# Fitting a nanobody to ferrous iron transport protein A

How do we cover a greasy patch of protein when it is bordered by charges and by the backbone of an open strand? That is the problem posed by this site on bacterial ferrous iron transport protein A. A binder has to bury the nonpolar side chains while leaving the polar groups with either partners or water.

Here is the target: MRNLTHGKLNTEYIIKAVETNDKELKEFLFTLGCYEGETVTIISILAENYVIAVKDARYSIDKDLAEVISI

And here is our starting nanobody: QVQLQESGGGLVQPGGSLRLSCAASGSPTPIPRWGWYRQPPGKQREWVATIFLKGSKAYADSVKGRFAISRDNAKNTVYLQMNDLKPEDTAVYYCNAKEGDVVSWGQGTQVTVSS

Predicted complex (target, then binder):
């Protein structure tokens, strides 16, 4: 099972799950639109930060956050 | 019930830097989720950055690469390092702390970026 850090730039992935025991982190990602069945695209990677597009908005998440998004 | 106090705001020239701090009192444990928000003049409050208990972070696209959120669990404090400040960063900045369903807000600190 891959996570978002294994994804390629400008490629649309369907989120399979958000894999974390941190309830606050899971809720936060849900509010951005990062949940099962929704699509996510990596726009750019700067150092360990991933600029993602989801639900027509862009966010910068670090590697630890990207690792919990299963694709 | 946690009480939050922001500090570090002020007047700065474009291109300058500021470091905001927000300290929590009244909680014996580290805050699970810290956030920074801002309210520009005449606009609605907008999310800026979030940091979680183990240090994972997210930023609004408008501040990525310029702002850095960090935390010190021993001091129960969250920070926002703001670099390369622009006039559009002018706002009242608020921290918040989320503990389960309870969300606490600070009173805000003014940041003004003007030449």
């Amino acid at each position: 099972m891959r996570n978002l850090t294994h994804g390629k730039l400008n490629t649309e992935y369907i989120i399979k799950a958000v894999e974390t025991n941190d309830k606050e982190l899971k809720e936060f990602l849900f509010t951005l639109g990062c949940y099962e069945g929704e699509t996510v695209t990596i726009i750019s990677i700067l150092a360990e930060n991933y600029v993602i597009a989801v639900k027509d908005a862009r966010y910068s998440i670090d590697k630890d956050l990207a690792e919990v998004i299963s694709i | 019930q946690v009480q939050l106090q922001e500090s570090g705001g002020g007047l700065v020239q474009p291109g300058g830097s500021l470091r905001l701090s927000c300290a929590a009192s009244g909680s014996p444990t580290p805050i699970p989720r810290w956030g920074w928000y801002r309210q520009p003049p005449g606009k609605q409050r907008e999310w800026v950055a979030t940091i979680f208990l183990k240090g994972s972070k997210a930023y609004a696209d408008s501040v990525k690469g310029r702002f850095a959120i960090s935390r010190d669990n021993a001091k129960n404090t969250v920070y926002l390092q703001m670099n390369d400040l622009k006039p559009e960063d002018t706002a009242v900045y608020y921290c918040n702390a989320k503990e389960g369903d309870v969300v606490s807000w600070g009173q805000g600190t003014q940041v003004t970026v003007s030449s």

Numbering runs sequentially along each chain, with no antibody scheme. Every structure here is computed, and every effect comes from comparing predicted interfaces, not from measurement. At each step, we see one or two swaps made in the template, the best binder so far.

## 1. F52->Y and K57->M

We begin in the binder's CDR2 loop. F52 rests against target E24, L25, F28 and L65, while K57 hydrogen-bonds through its backbone to target D62. Against the target, the form with F52->Y and K57->M is predicted to perform far worse than the template.

No reliable binding arrangement emerges, and this step alone cannot tell us which swap is responsible.

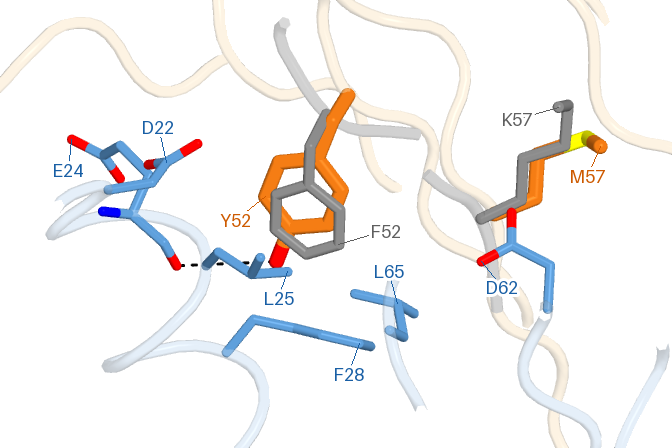
F52->Y and K57->M near target L25, F28 and D62, with old side chains gray, new ones orange and target residues blue. Dashes in these pictures mark polar contacts in a single prediction; only those that persist from model to model count as bonds in the text.

## 2. K57->Y and A58->L

Now K57->Y, opposite target D62, comes with A58->L, where alanine touches target F28 and I61. Compared with the template, the pair produces tighter predicted binding, and we carry both forward.

Y57 keeps the backbone bonds, leans on target D62 and adds a hydrogen bond to target N49. L58 extends its reach to target L65, while a few contacts elsewhere disappear. Either larger side chain could be helping by covering more surface.

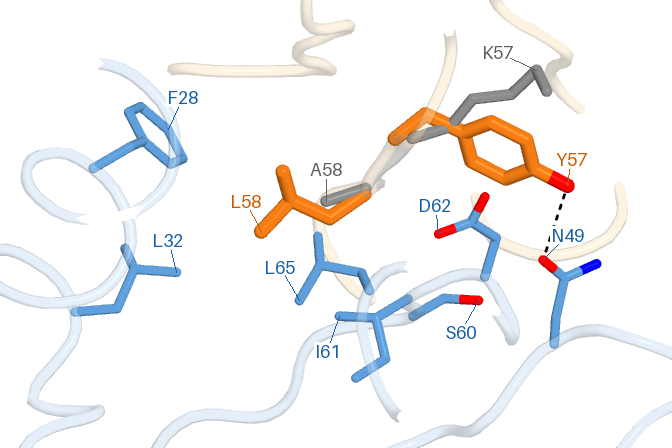
K57->Y and A58->L with target F28, N49, I61, D62 and L65.

## 3. F52->I

The binder's F52 now lies against target E24, L25 and F28. Introduced into the template, F52->I produces a large loss in predicted binding.

The variant cannot be placed with confidence. Isoleucine is also hydrophobic, so the flat shape of the ring probably matters.

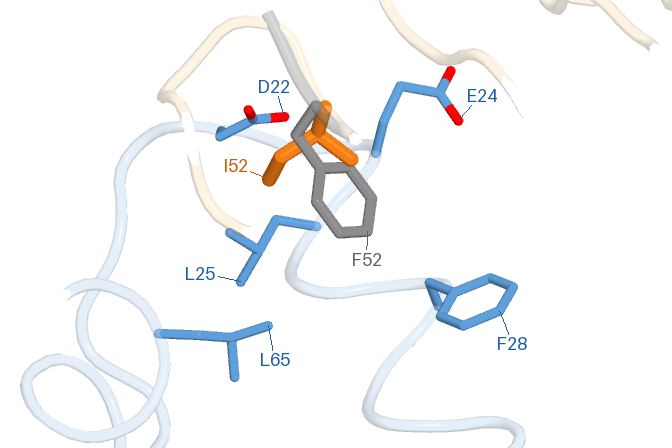
F52->I laid onto the earlier design's pose, near target E24, L25 and F28.

## 4. S56->T

S56 in CDR2 touches target L65, and S56->T adds one methyl group. This form is predicted to perform far worse than the template.

Threonine contacts target D64 instead. Perhaps its branch cannot fit where serine sits and nudges the loop aside.

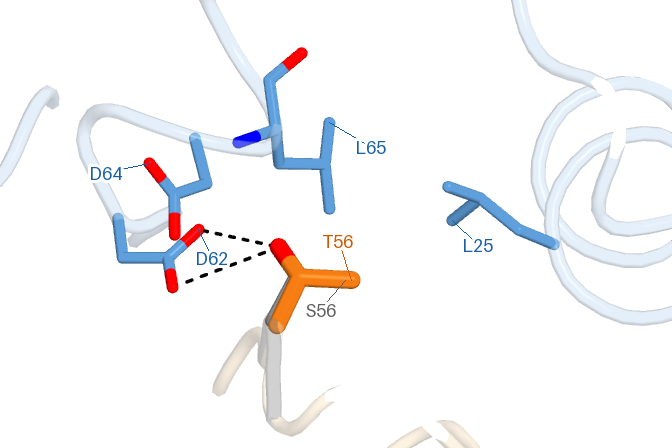
S56->T among target L25, D62, D64 and L65.

## 5. Y57->T

The binder's Y57 hydrogen-bonds to target N49 and lies against target D62. Compared with the template, Y57->T produces much looser computed binding.

Threonine retains the backbone bonds and even adds a hydrogen bond to D62, but the packing there and the link to N49 are gone. That suggests tyrosine's reach and surface are worth more than the new bond.

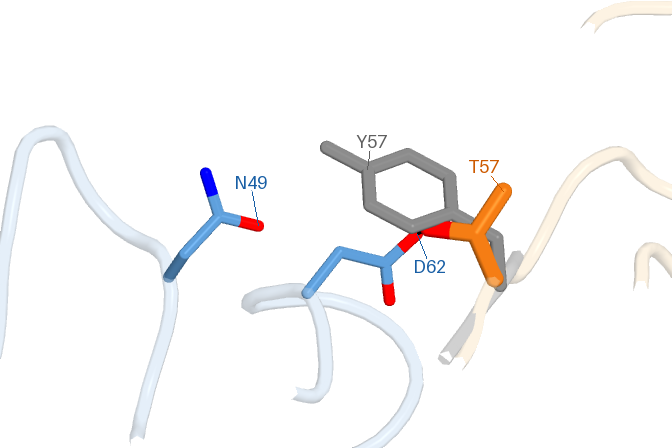
Y57->T beside target N49 and D62.

## 6. Y57->M and L58->F

Y57->M replaces the same partner of target N49 and D62, and L58->F replaces the leucine that meets target F28, I61 and L65. Introduced into the template, they produce a large predicted loss.

We get no trustworthy complex to inspect. Methionine lacks the hydroxyl and phenylalanine may be too bulky, but we cannot separate those possibilities.

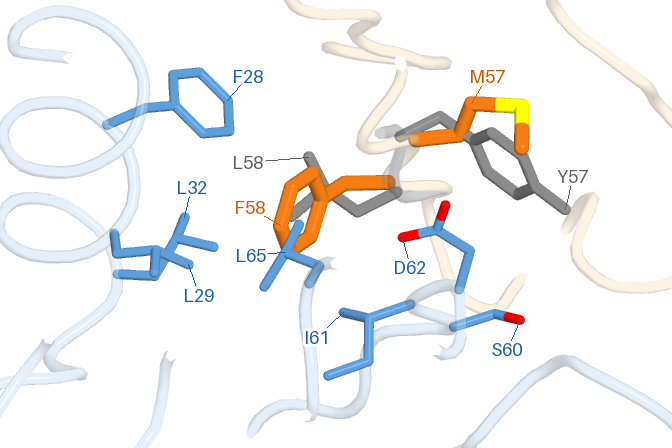
Y57->M and L58->F laid onto the earlier design's pose, near target F28, I61, D62 and L65.

## 7. L58->V

L58->V shortens the side chain facing target F28, I61 and L65. The valine form is predicted to perform better, and it becomes the template.

V58 keeps target F28 and I61 and exchanges L65 for the target's Y59, while the binder's Y57 settles against target N49. Valine favors an extended backbone, which may suit a residue whose two neighbors both pair with a target strand.

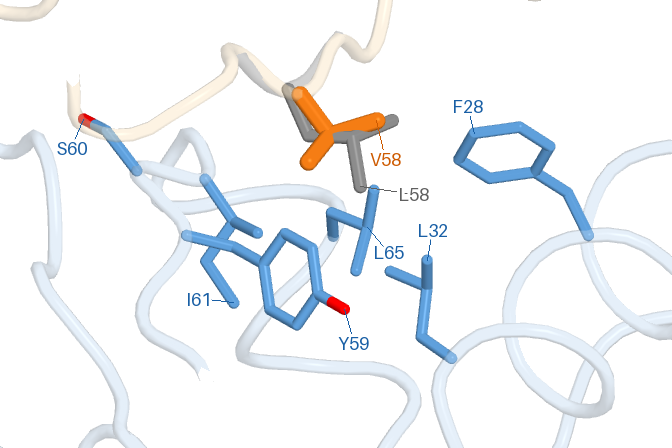
L58->V with target F28, Y59, I61 and L65.

## 8. Y59->F

The binder's own Y59, in CDR2, touches target S60 and shares a backbone hydrogen bond with it. Y59->F, which removes just the hydroxyl, produces tighter predicted binding than the template, so we keep it.

The backbone bond survives, but the packing on S60 does not. The binder's K64 also leaves target V51 and sits near the like charge of target R58. These contacts do not explain the gain.

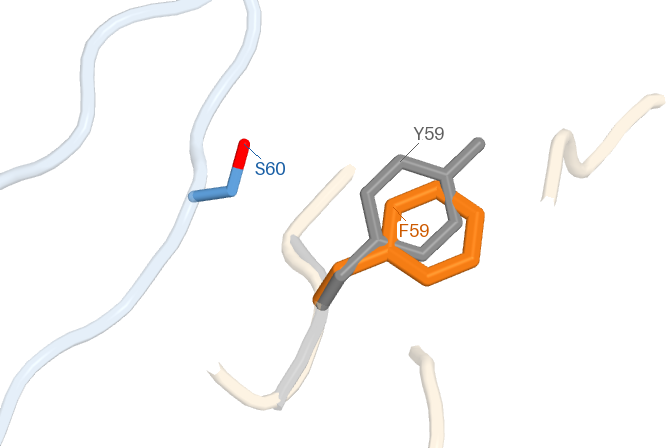
Y59->F beside target S60.

## 9. F52->L and Y57->K

Here two binder rings change: F52, against target E24, L25 and F28, and Y57, against target N49 and D62. Introduced into the template, F52->L and Y57->K produce a large loss in computed binding.

The binder's placement becomes uncertain. Losing either ring could be enough, judging from steps 3 and 5.

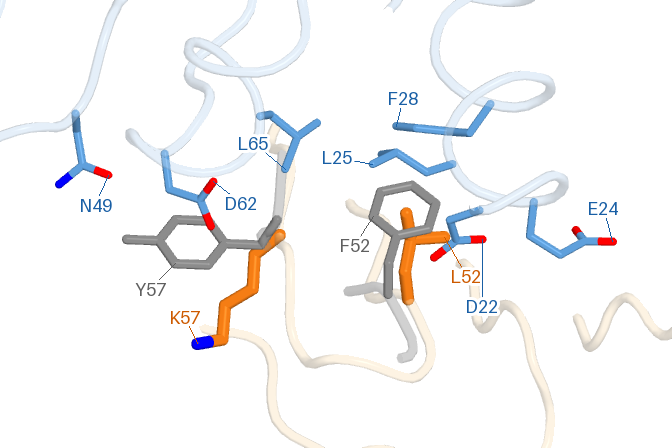
F52->L and Y57->K near target E24, L25, F28, N49 and D62.

## 10. Y57->K and V58->A

Y57->K and V58->A restore two starting residues, where tyrosine meets target N49 and D62 and valine meets target F28, Y59 and I61. This form is predicted to perform far worse than the template.

The backbone bonds to D62 persist, but the contacts with target N49 and Y59 vanish, as does a salt bridge from binder R33 to target E24. Two starting contacts return elsewhere, apparently without making up the difference.

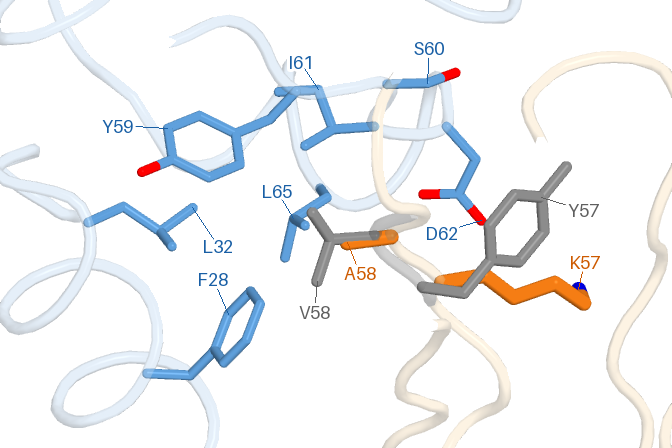
Y57->K and V58->A with target F28, Y59, I61 and D62.

## 11. F59->L

The binder's F59 holds target S60 through its backbone. Compared with the template, F59->L produces roughly equivalent predicted binding, and phenylalanine stays.

Leucine makes the same bond, and binder K64 regains target V51. A ring seems dispensable here, as we might expect when the main chain makes the contact.

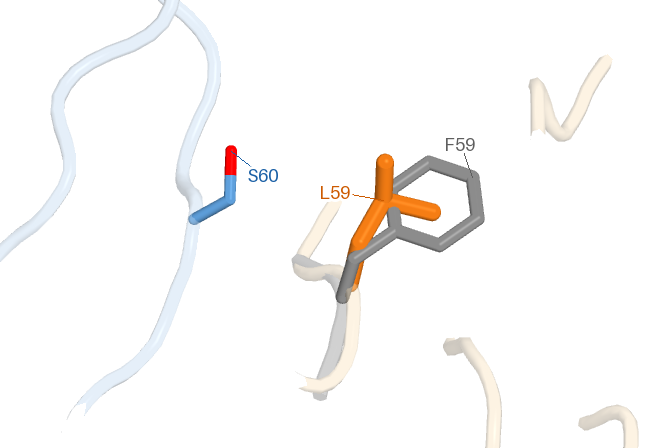
F59->L beside target S60.

## 12. F52->Y and F59->Y

F52->Y and F59->Y each add a hydroxyl, one to the ring on target E24, L25 and F28, the other to the residue paired with target S60. Together they produce a large loss in predicted binding.

No dependable structure results. The swap at 59 reverses step 8 and may contribute, but the pair does not tell us how much.

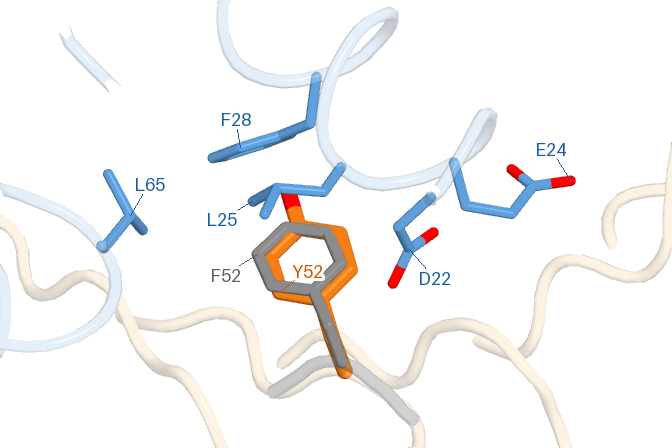
F52->Y, one of this step's swaps, near target E24, L25 and F28.

## 13. F52->Y

Now we see F52->Y alone, at that same contact with target E24, L25 and F28. This form is predicted to perform far worse than the template.

Again there is no convincing placement, so this swap could by itself account for steps 1 and 12. The hydroxyl may crowd the site or be buried without a partner.

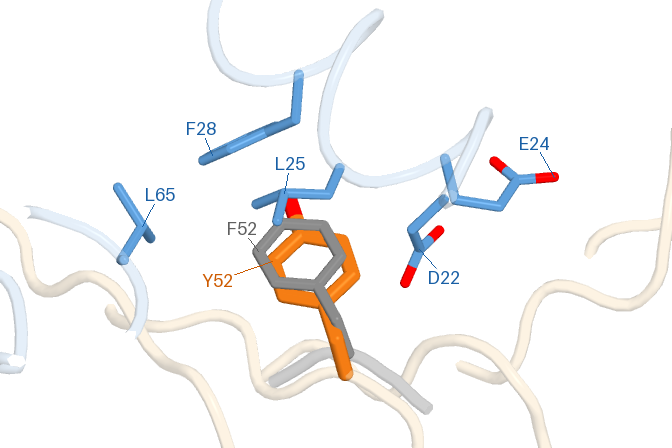
F52->Y with target D22, E24, L25, F28 and L65.

## 14. V58->K

The binder's V58 nestles among target F28, Y59 and I61. Compared with the template, V58->K produces much looser modelled binding.

The complex is too uncertain to read contacts from. The likely difficulty is forcing a long, charged side chain into hydrophobic surroundings.

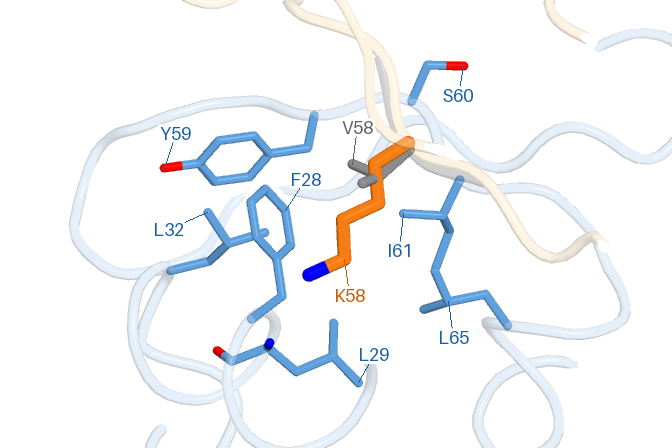
V58->K laid onto the earlier design's pose, near target F28, Y59 and I61.

## 15. L53->P

L53 in CDR2 only grazes target D22. Introduced into the template, L53->P produces a loss in predicted binding.

Proline grazes D22 as well, so the contacts offer no explanation. Its rigid backbone might disturb the neighboring binder residue F52.

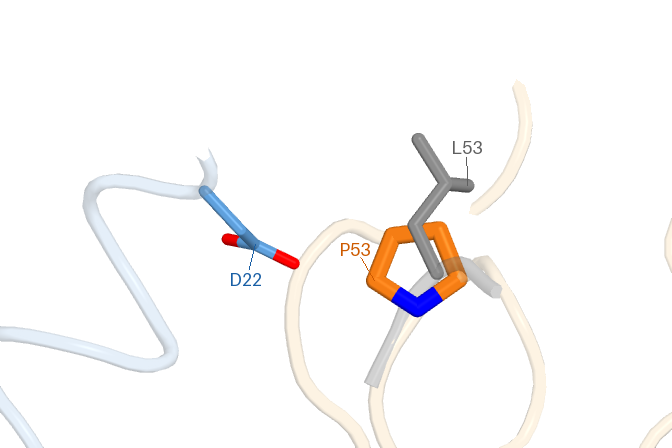
L53->P beside target D22.

## 16. F52->T

F52->T puts a small polar residue where the ring meets target E24, L25 and F28. The threonine form is predicted to perform far worse than the template.

It has no well-defined position on the target. Presumably threonine supplies neither the area nor the shape of phenylalanine.

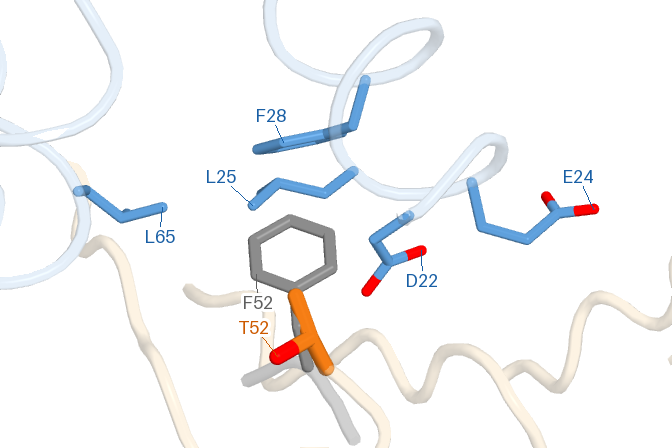
F52->T near target E24, L25 and F28.

## 17. L53->K and K98->W

L53->K changes the light contact with target D22, while K98->W, in CDR3, replaces a lysine that forms salt bridges with target E24 and E27. The pair produces looser predicted binding than the template.

K53 now rests against D22, but W98 only brushes E24 and both bridges are gone. Lost charge pairing is a plausible cause, though it is not isolated.

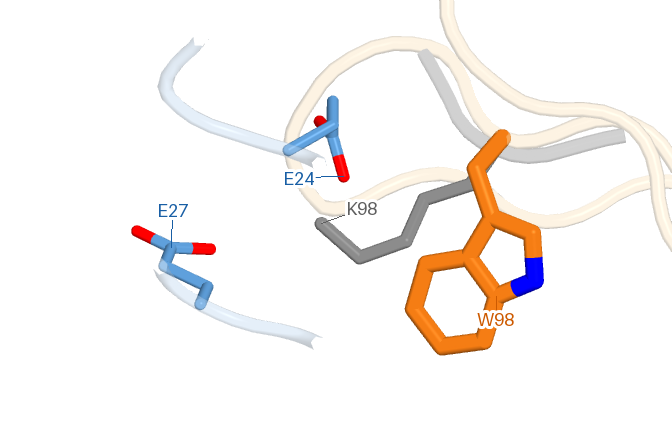
K98->W, one of this step's swaps, with target E24 and E27.

## 18. L53->N and K98->H

L53->N and K98->H change the same positions, one beside target D22 and the other bridging target E24 and E27. Introduced into the template, they produce a predicted loss in binding.

N53 hardly reaches D22, and H98 makes only glancing contact with E24. Histidine is shorter than lysine and mostly neutral, so the missing bridges may again matter, although position 53 could share the blame.

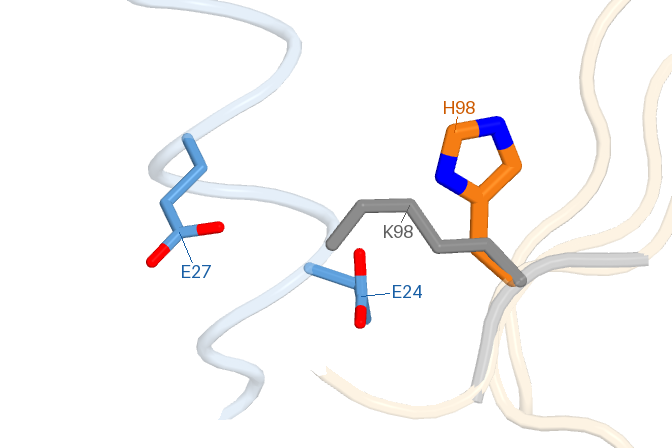
K98->H, one of this step's swaps, with target E24 and E27.

## What this target wants

The best design is the template from step 8, which carries K57->Y, A58->V and Y59->F. It is predicted to bind far better than the start, with a confidently modelled interface.

Here is its sequence: QVQLQESGGGLVQPGGSLRLSCAASGSPTPIPRWGWYRQPPGKQREWVATIFLKGSYVFADSVKGRFAISRDNAKNTVYLQMNDLKPEDTAVYYCNAKEGDVVSWGQGTQVTVSS

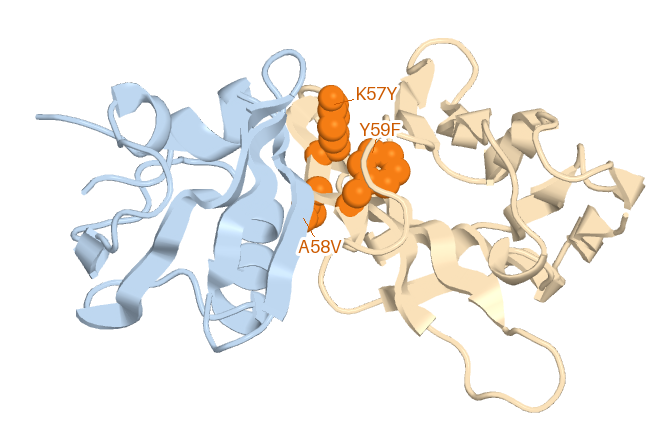
The whole final complex, with the target pale blue, the binder pale orange and the side chains that differ from the start as orange spheres.

The predictions favor a hydrophobic cover over target F28, built from the binder's W47, T50, F52 and V58. Position 52 calls for phenylalanine, since tyrosine, isoleucine and threonine each bring a large computed loss. Position 58 does best with a compact nonpolar side chain, valine ahead of leucine, and lysine is one to avoid.

Alongside that patch, the predictions favor backbone pairing from binder positions 57 and 59 to target D62 and S60. Tyrosine is preferred at 57, where it also reaches target N49, while phenylalanine and leucine serve about equally at 59. Nearby, the models prefer serine to threonine at binder position 56 and disfavor proline at 53.

Finally, the acidic rim at target E24 and E27 is met by the binder's R33 and K98. The predictions lean toward keeping those positive charges, though the evidence is thinner here, because R33 is never swapped and K98 changes only together with L53.